# Shaping a minibinder against a WXG100 protein

The target was a Paenibacillus protein of the WXG100 family, a group of small helical proteins associated with type VII secretion. The binding site ran along two of its helices and the loop between them.

Target sequence: MSRISLSLGDLRRAVQQCEQLRQRLQHQEQQMKNIYSRLQDWRGESAAELTRKMEAFLQGTTLRIHELDEHKEQLKRYIRKMEEADRREEKRKRAAQW

Starting minibinder, 75 residues: NLRNFTPKQQRRRAKLLQAINALIEFVEHMVESPRKARDFKRRLRRIRRRLRAGASADELAGELNQVAREVGAAL

Backbone model:
């Protein structure tokens, strides 16, 4: 397994991608909730298999949304740490000029 | 197409229409095969047209439930 060095730009792009995925999953979750509600109202005995799969999908999707949010916040914390390190290094460089 | 329907029948027909429309949208986003998605949507749109033309809600409900079963199997 190789080690890959990630730039600050790569990390910011990853945060954006996580947020985009989270938003898409939230949209899908809402769509599925709407379909689920209408199928239950419709006496969904013949749709029971779809309903079970939709419930499983919703449960898994909710967990994945939470995982993406946690991952996004972890990336943001790491980005802030790197940005603070860059600021301290620039401050040291300017002070050393004198 | 609401004439000659009782209030209970009207509510059932409205729920059926909402379910059809939502399942069309679900198929658009969740069925990966373009061919299967197109076929499912065509069937659902036909059910919708017949509902709007006053066809039996019980018959159309059976047809909707069959499509829903097939969509579930195709995921």

All structures and binding effects described here came from computation, and none was measured.

At the start, the binder's first helix lay against target residues including Met32, Ile35, Arg38 and Phe57, while its third helix reached the target's Ser46 and Lys53. Both helices met Trp42 in the target's loop. Each variant added one mutation to the working design, meaning the best design up to that point, and was compared with it.

## The third helix near the target's Leu50 and Lys53

Ala68→Ser, in the binder's third helix, yielded predicted binding equivalent to that of the starting design. Alanine had only grazed the target's Ala47 and Leu50. Serine, larger by a hydroxyl group, settled against Leu50, while the binder's Gln18 lost contact with the target's Arg38. This small trade brought no net gain, and alanine stayed.

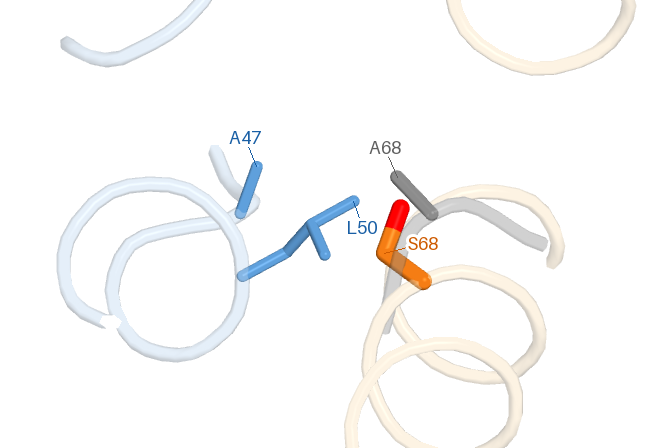
Ala68→Ser beside the target's Ala47 and Leu50, with the old side chain in gray, the new one in orange and target residues in blue. The close-ups each come from a single predicted structure, whose polar contacts are dashed; the text counts only contacts that most of the models share.

The effect of Gly72→Glu, one turn farther along, was a looser predicted hold on the target. Glycine had made a backbone hydrogen bond to the target's Lys53, but the glutamate variant could not be placed reliably, so its contacts are unknown. A long, charged side chain may have been hard to fit where the backbone came so close. Glycine was kept.

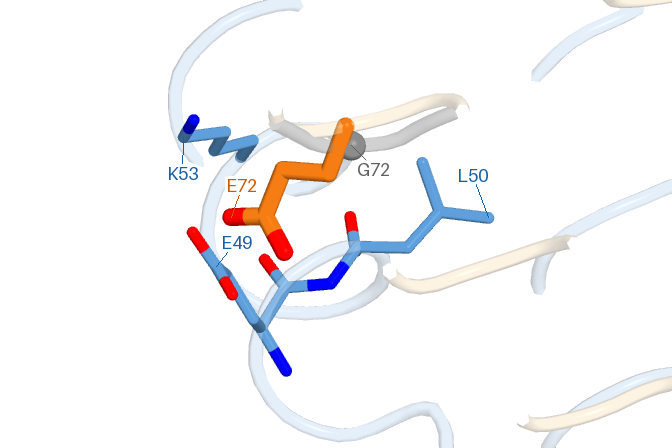
Gly72→Glu, laid onto the earlier design's pose, with the target's Glu49, Leu50 and Lys53.

## Along the first helix

Arg12→Phe likely made the binder neither tighter nor looser, according to the prediction. Arginine, early in the first helix, had no consistent partner on the target, whereas phenylalanine leaned against the target's Trp42. Aromatic rings often pair well, but this added contact did not improve the design, and the mutation was set aside.

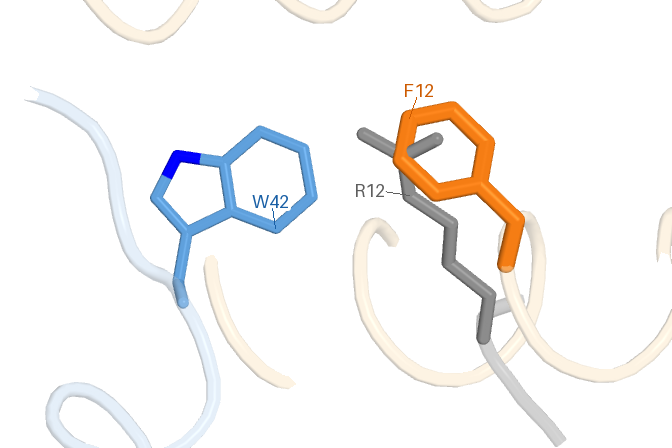
Arg12→Phe with the target's Trp42.

For His29→Met, near the far end of the first helix, the computed verdict was strongly stabilizing for binding. Histidine had made no lasting contact, while methionine reached the target's Gln28, Gln31, Met32 and Phe57. Its flexible, nonpolar chain probably fitted this patch across both target helices better than a rigid, polar ring could. Met29 became part of the working design.

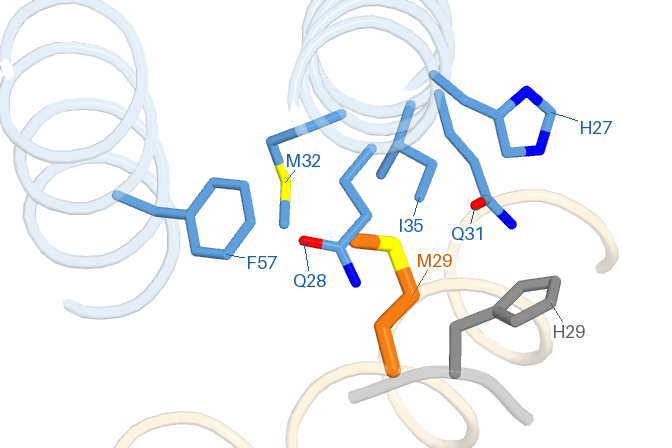
His29→Met among the target's Gln28, Gln31, Met32 and Phe57.

Arg12→Tyr, applied to this new working design, yielded an equivalent binder in the prediction. Here the arginine sat near the target's Arg43, positive charge beside positive charge. Tyrosine removed that pairing and rested on the target's Trp42. Both changes looked sensible chemically, but together they seemed to matter little, and arginine remained.

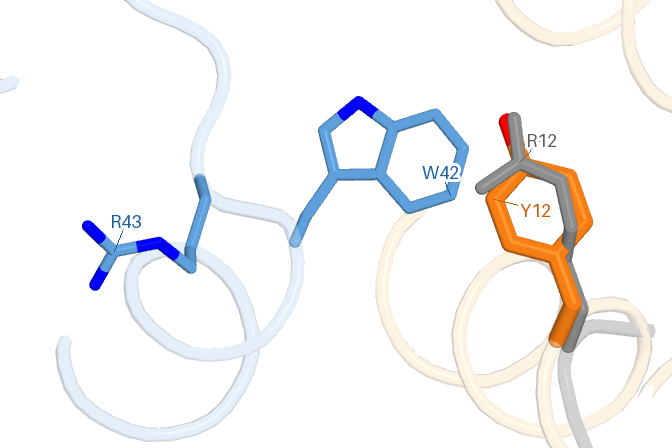
Arg12→Tyr near the target's Trp42 and Arg43.

With Ala19→Met, midway along the first helix, the modelled hold was neither tighter nor looser. Alanine already touched the target's Trp42, and methionine extended that contact to its Leu39. The binder's Lys15 gained a salt bridge with the target's Asp41, but the binder's Gly72 lost its backbone hydrogen bond to the target's Lys53. Gains and losses may have cancelled, and alanine was retained.

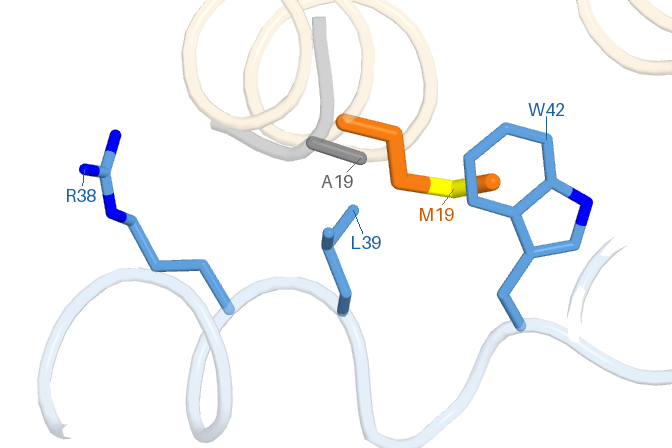
Ala19→Met with the target's Arg38, Leu39 and Trp42.

## Facing the target's two helices

Gly72→Ser, in the third helix, was expected to leave binding about where it was. Serine preserved the backbone hydrogen bond to the target's Lys53 and added contact with its Leu50. Read alongside the glutamate result, this suggested that the position had room for a small side chain without needing one. The working design kept glycine.

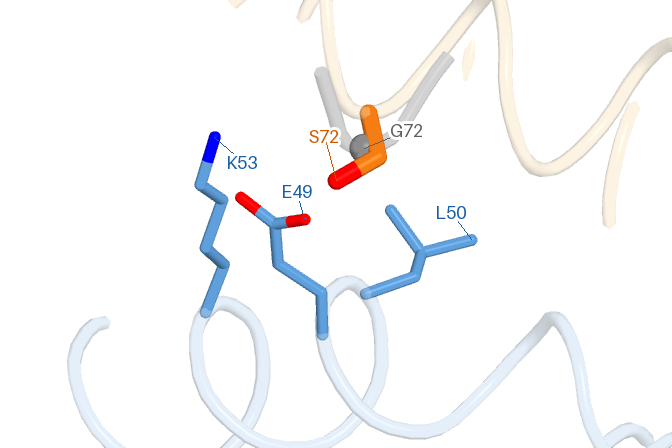
Gly72→Ser beside the target's Glu49, Leu50 and Lys53.

Met30→Gln, in the first helix, was predicted to destabilize binding. Glutamine touched the same target residues as methionine, Met32 and Phe57, while the binder's Asn65 lost contact with the target's Ser46. The two side chains are similar in length, so the likelier problem was chemistry: a polar amide gives up favorable interactions with water when it lies against nonpolar neighbors. Methionine stayed.

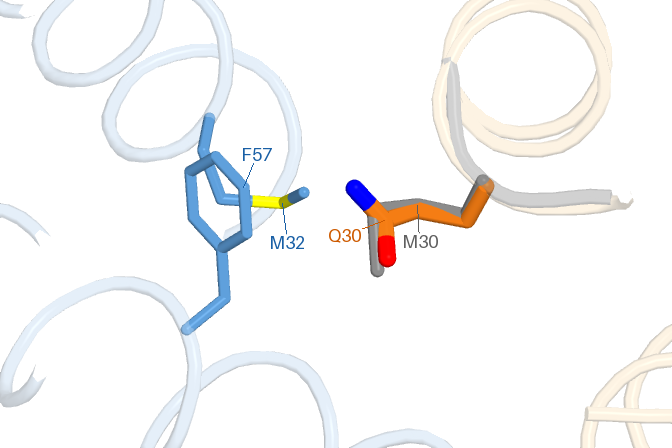
Met30→Gln against the target's Met32 and Phe57.

Ala68→Trp yielded a binder with much the same computed affinity as the working design. Where alanine had just brushed the target's Leu50, the large ring spread from the third helix across the target's Leu39, Trp42, Ala47 and Leu50. However, the binder's Ala22 and Asn65 lost their respective contacts with the target's Ile35 and Ser46. The extra bulk may have cost as much as it offered, and it was not adopted.

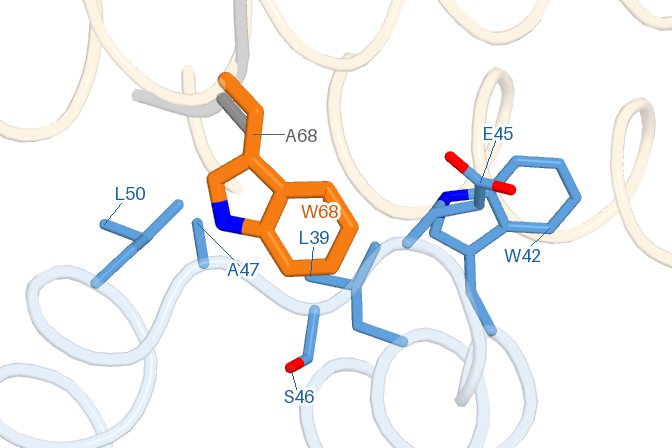
Ala68→Trp among the target's Leu39, Trp42, Ala47 and Leu50.

Gln18→Val, in the first helix, had no clear effect on the predicted hold. The short, nonpolar valine lay against the target's Arg38 just as glutamine had, suggesting that the amide was dispensable. Again the binder's Ala22 parted from the target's Ile35, and its Asn65 from the target's Ser46, with no evident net cost. Glutamine remained.

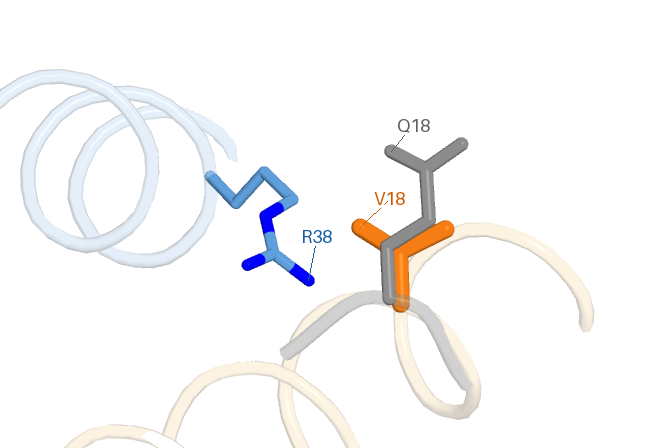
Gln18→Val next to the target's Arg38.

## The nonpolar patch around the target's Met32 and Leu50

Phe26→Ile made the binder far looser in the prediction. From the first helix, phenylalanine had bridged Met32 and Ile35 on one target helix and Leu50 and Met54 on the other. Isoleucine kept all of these except Met32, and the binder's Ala22 lost the target's Ile35. A shorter, branched side chain probably could not fill the space as the flat ring had. The mutation was dropped.

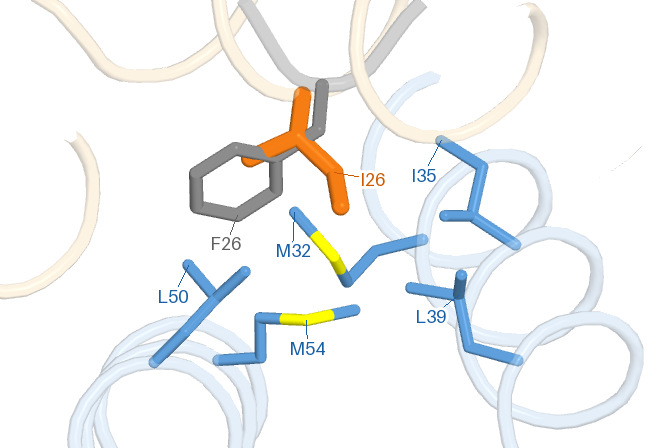
Phe26→Ile with the target's Met32, Ile35, Leu39, Leu50 and Met54.

The computed verdict on Phe26→Trp was destabilizing for binding. Tryptophan retained the target's Met32, Ile35 and Met54 but exchanged Leu50 for Phe57. The target's Phe57 also gained contact with the binder's Leu75 and lost it with the binder's Met29, while the binder's Asn65 left the target's Ser46. The larger ring seemed to disturb the surrounding fit, and phenylalanine stayed.

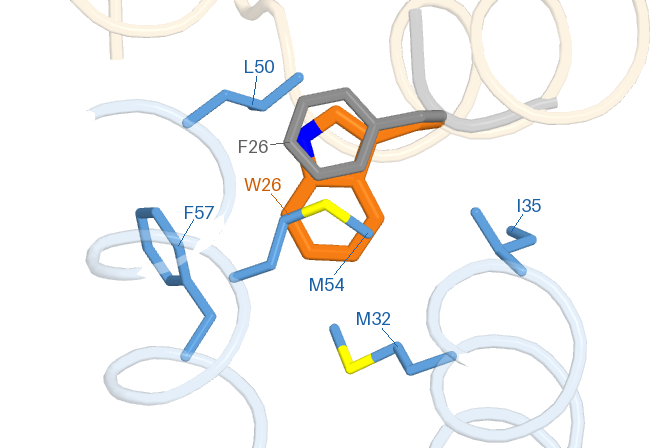
Phe26→Trp with the target's Met32, Ile35, Leu50, Met54 and Phe57.

## The binder's C-terminus

Leu75→Ala, in the binder's tail, yielded a tighter predicted binder. Leucine had rested against the target's Lys53, whereas alanine made a backbone hydrogen bond to it. Elsewhere, the binder's Leu23 gained the target's Leu50, and its Asn65 lost the target's Ser46. Trimming the side chain may have let the backbone approach the lysine more closely. Ala75 joined Met29 in the working design.

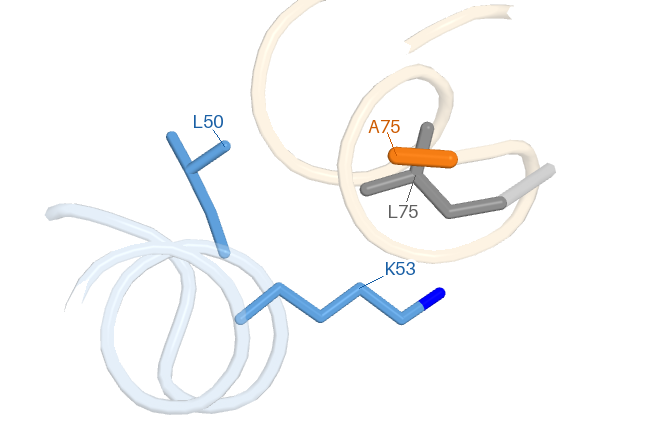
Leu75→Ala near the target's Leu50 and Lys53.

## Around the target's loop

With Leu16→Phe, in the first helix, the modelled hold stayed about the same. Leucine had sat against the target's Trp42, but phenylalanine only skimmed it, despite being larger. The binder's Leu23 switched from the target's Leu50 to its Leu39, and the binder's Asn65 lost a hydrogen bond to the target's Trp42. These shifts carried no clear penalty or benefit, so leucine was kept.

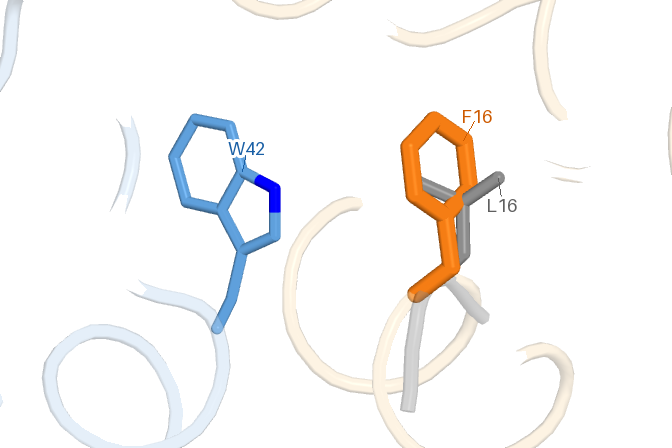
Leu16→Phe beside the target's Trp42.

Arg69→Glu, in the third helix, was predicted to make the binder neither tighter nor looser. Arginine had made glancing contact with the target's Ala47. Glutamate met the target's Ser46 instead, and the hydrogen bond from the binder's Asn65 to the target's Trp42 was lost. Tolerance of a charge reversal suggested that charge mattered little here. Arginine remained.

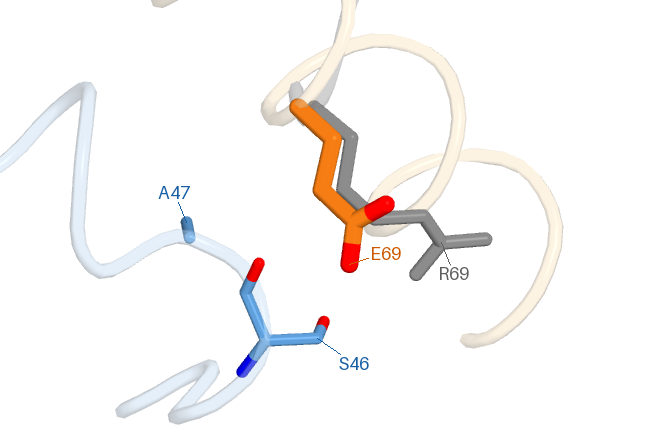
Arg69→Glu with the target's Ser46 and Ala47.

Leu64→Phe, also in the third helix, was computed to stabilize binding. Both side chains contacted the target's Trp42, but with phenylalanine the binder's Arg12 and Ala57 touched that tryptophan too, while its Asn65 no longer packed against it. The binder's Leu23 also reached the target's Leu39. An aromatic ring here plausibly gave Trp42 a snugger seat between the binder's helices. Phe64 was carried forward.

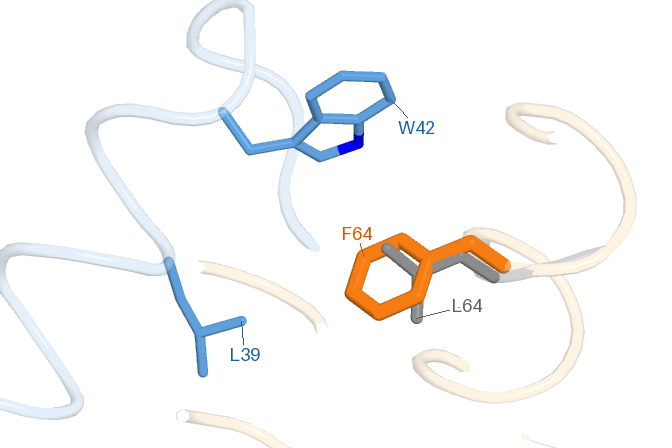
Leu64→Phe with the target's Leu39 and Trp42.

## Opposite the target's Ile35 and Arg38

Gln18→Arg yielded predicted binding equivalent to that of the updated working design. Arginine maintained the first helix's contact with the target's Arg38 and added a salt bridge to its Asp41. Exposed salt bridges often contribute little, and the neighboring positive charge may have offset this one. Glutamine stayed.

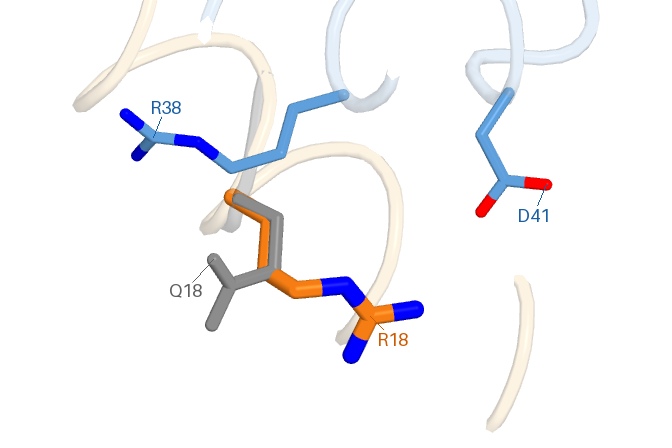
Gln18→Arg near the target's Arg38 and Asp41.

Phe26→Ile, now made with Phe64 and Ala75 present in the binder, loosened the predicted hold. Isoleucine kept the target's Ile35, Leu50 and Met54 and gained its Leu39, but again missed Met32. The binder's Met30 picked up the target's Lys53, while its Lys15 lost the target's Asp41 and its Leu23 lost the target's Leu39 and Leu50. The ring's shape apparently still mattered, and phenylalanine was retained.

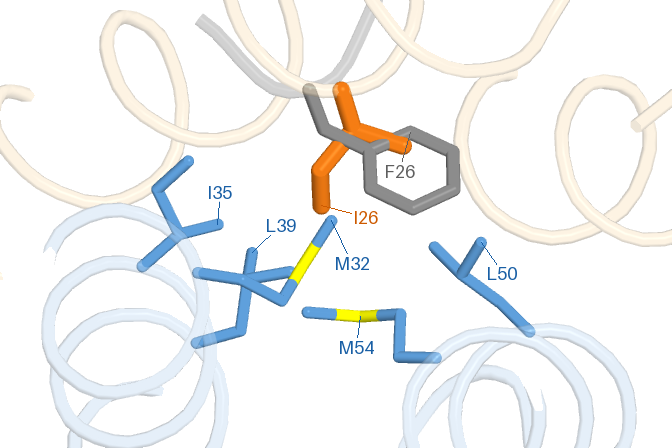
Phe26→Ile among the target's Met32, Ile35, Leu39, Leu50 and Met54.

## The whole interface

The best design overall combined His29→Met, Leu64→Phe and Leu75→Ala. It was predicted to bind far better than the starting design, and its interface was modelled with confidence.

Final sequence: NLRNFTPKQQRRRAKLLQAINALIEFVEMMVESPRKARDFKRRLRRIRRRLRAGASADELAGEFNQVAREVGAAA

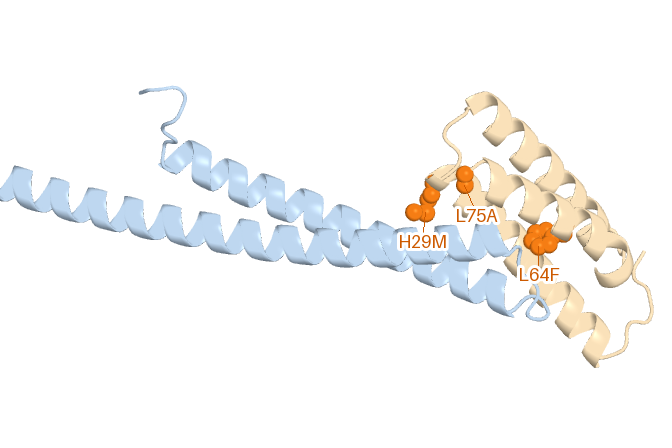
The whole final complex, with the target in pale blue, the binder in pale orange and side chains that differ from the start as orange spheres.

Against this target, the predictions favored well-fitted nonpolar side chains in two places. One was the helical surface around the target's Met32, Ile35, Leu50, Met54 and Phe57. There the binder did best with phenylalanine at position 26 and methionines at 29 and 30, with Met29 bringing the largest gain. The other was the target's Trp42, where the predictions preferred phenylalanine at binder position 64, alongside the binder's Leu16, Ala19, Ala57 and Ala61.

Near the target's Lys53, they favored small residues whose backbones could form hydrogen bonds: glycine or serine at binder position 72 and alanine at 75. Binder positions 12, 16, 18, 19, 68 and 69 tolerated the substitutions tried, but extra contacts there, even salt bridges, brought no predicted gain.

The choices to avoid in the binder, by these predictions, were isoleucine or tryptophan at 26, the more polar histidine at 29 or glutamine at 30, glutamate at 72 and a bulky leucine at 75.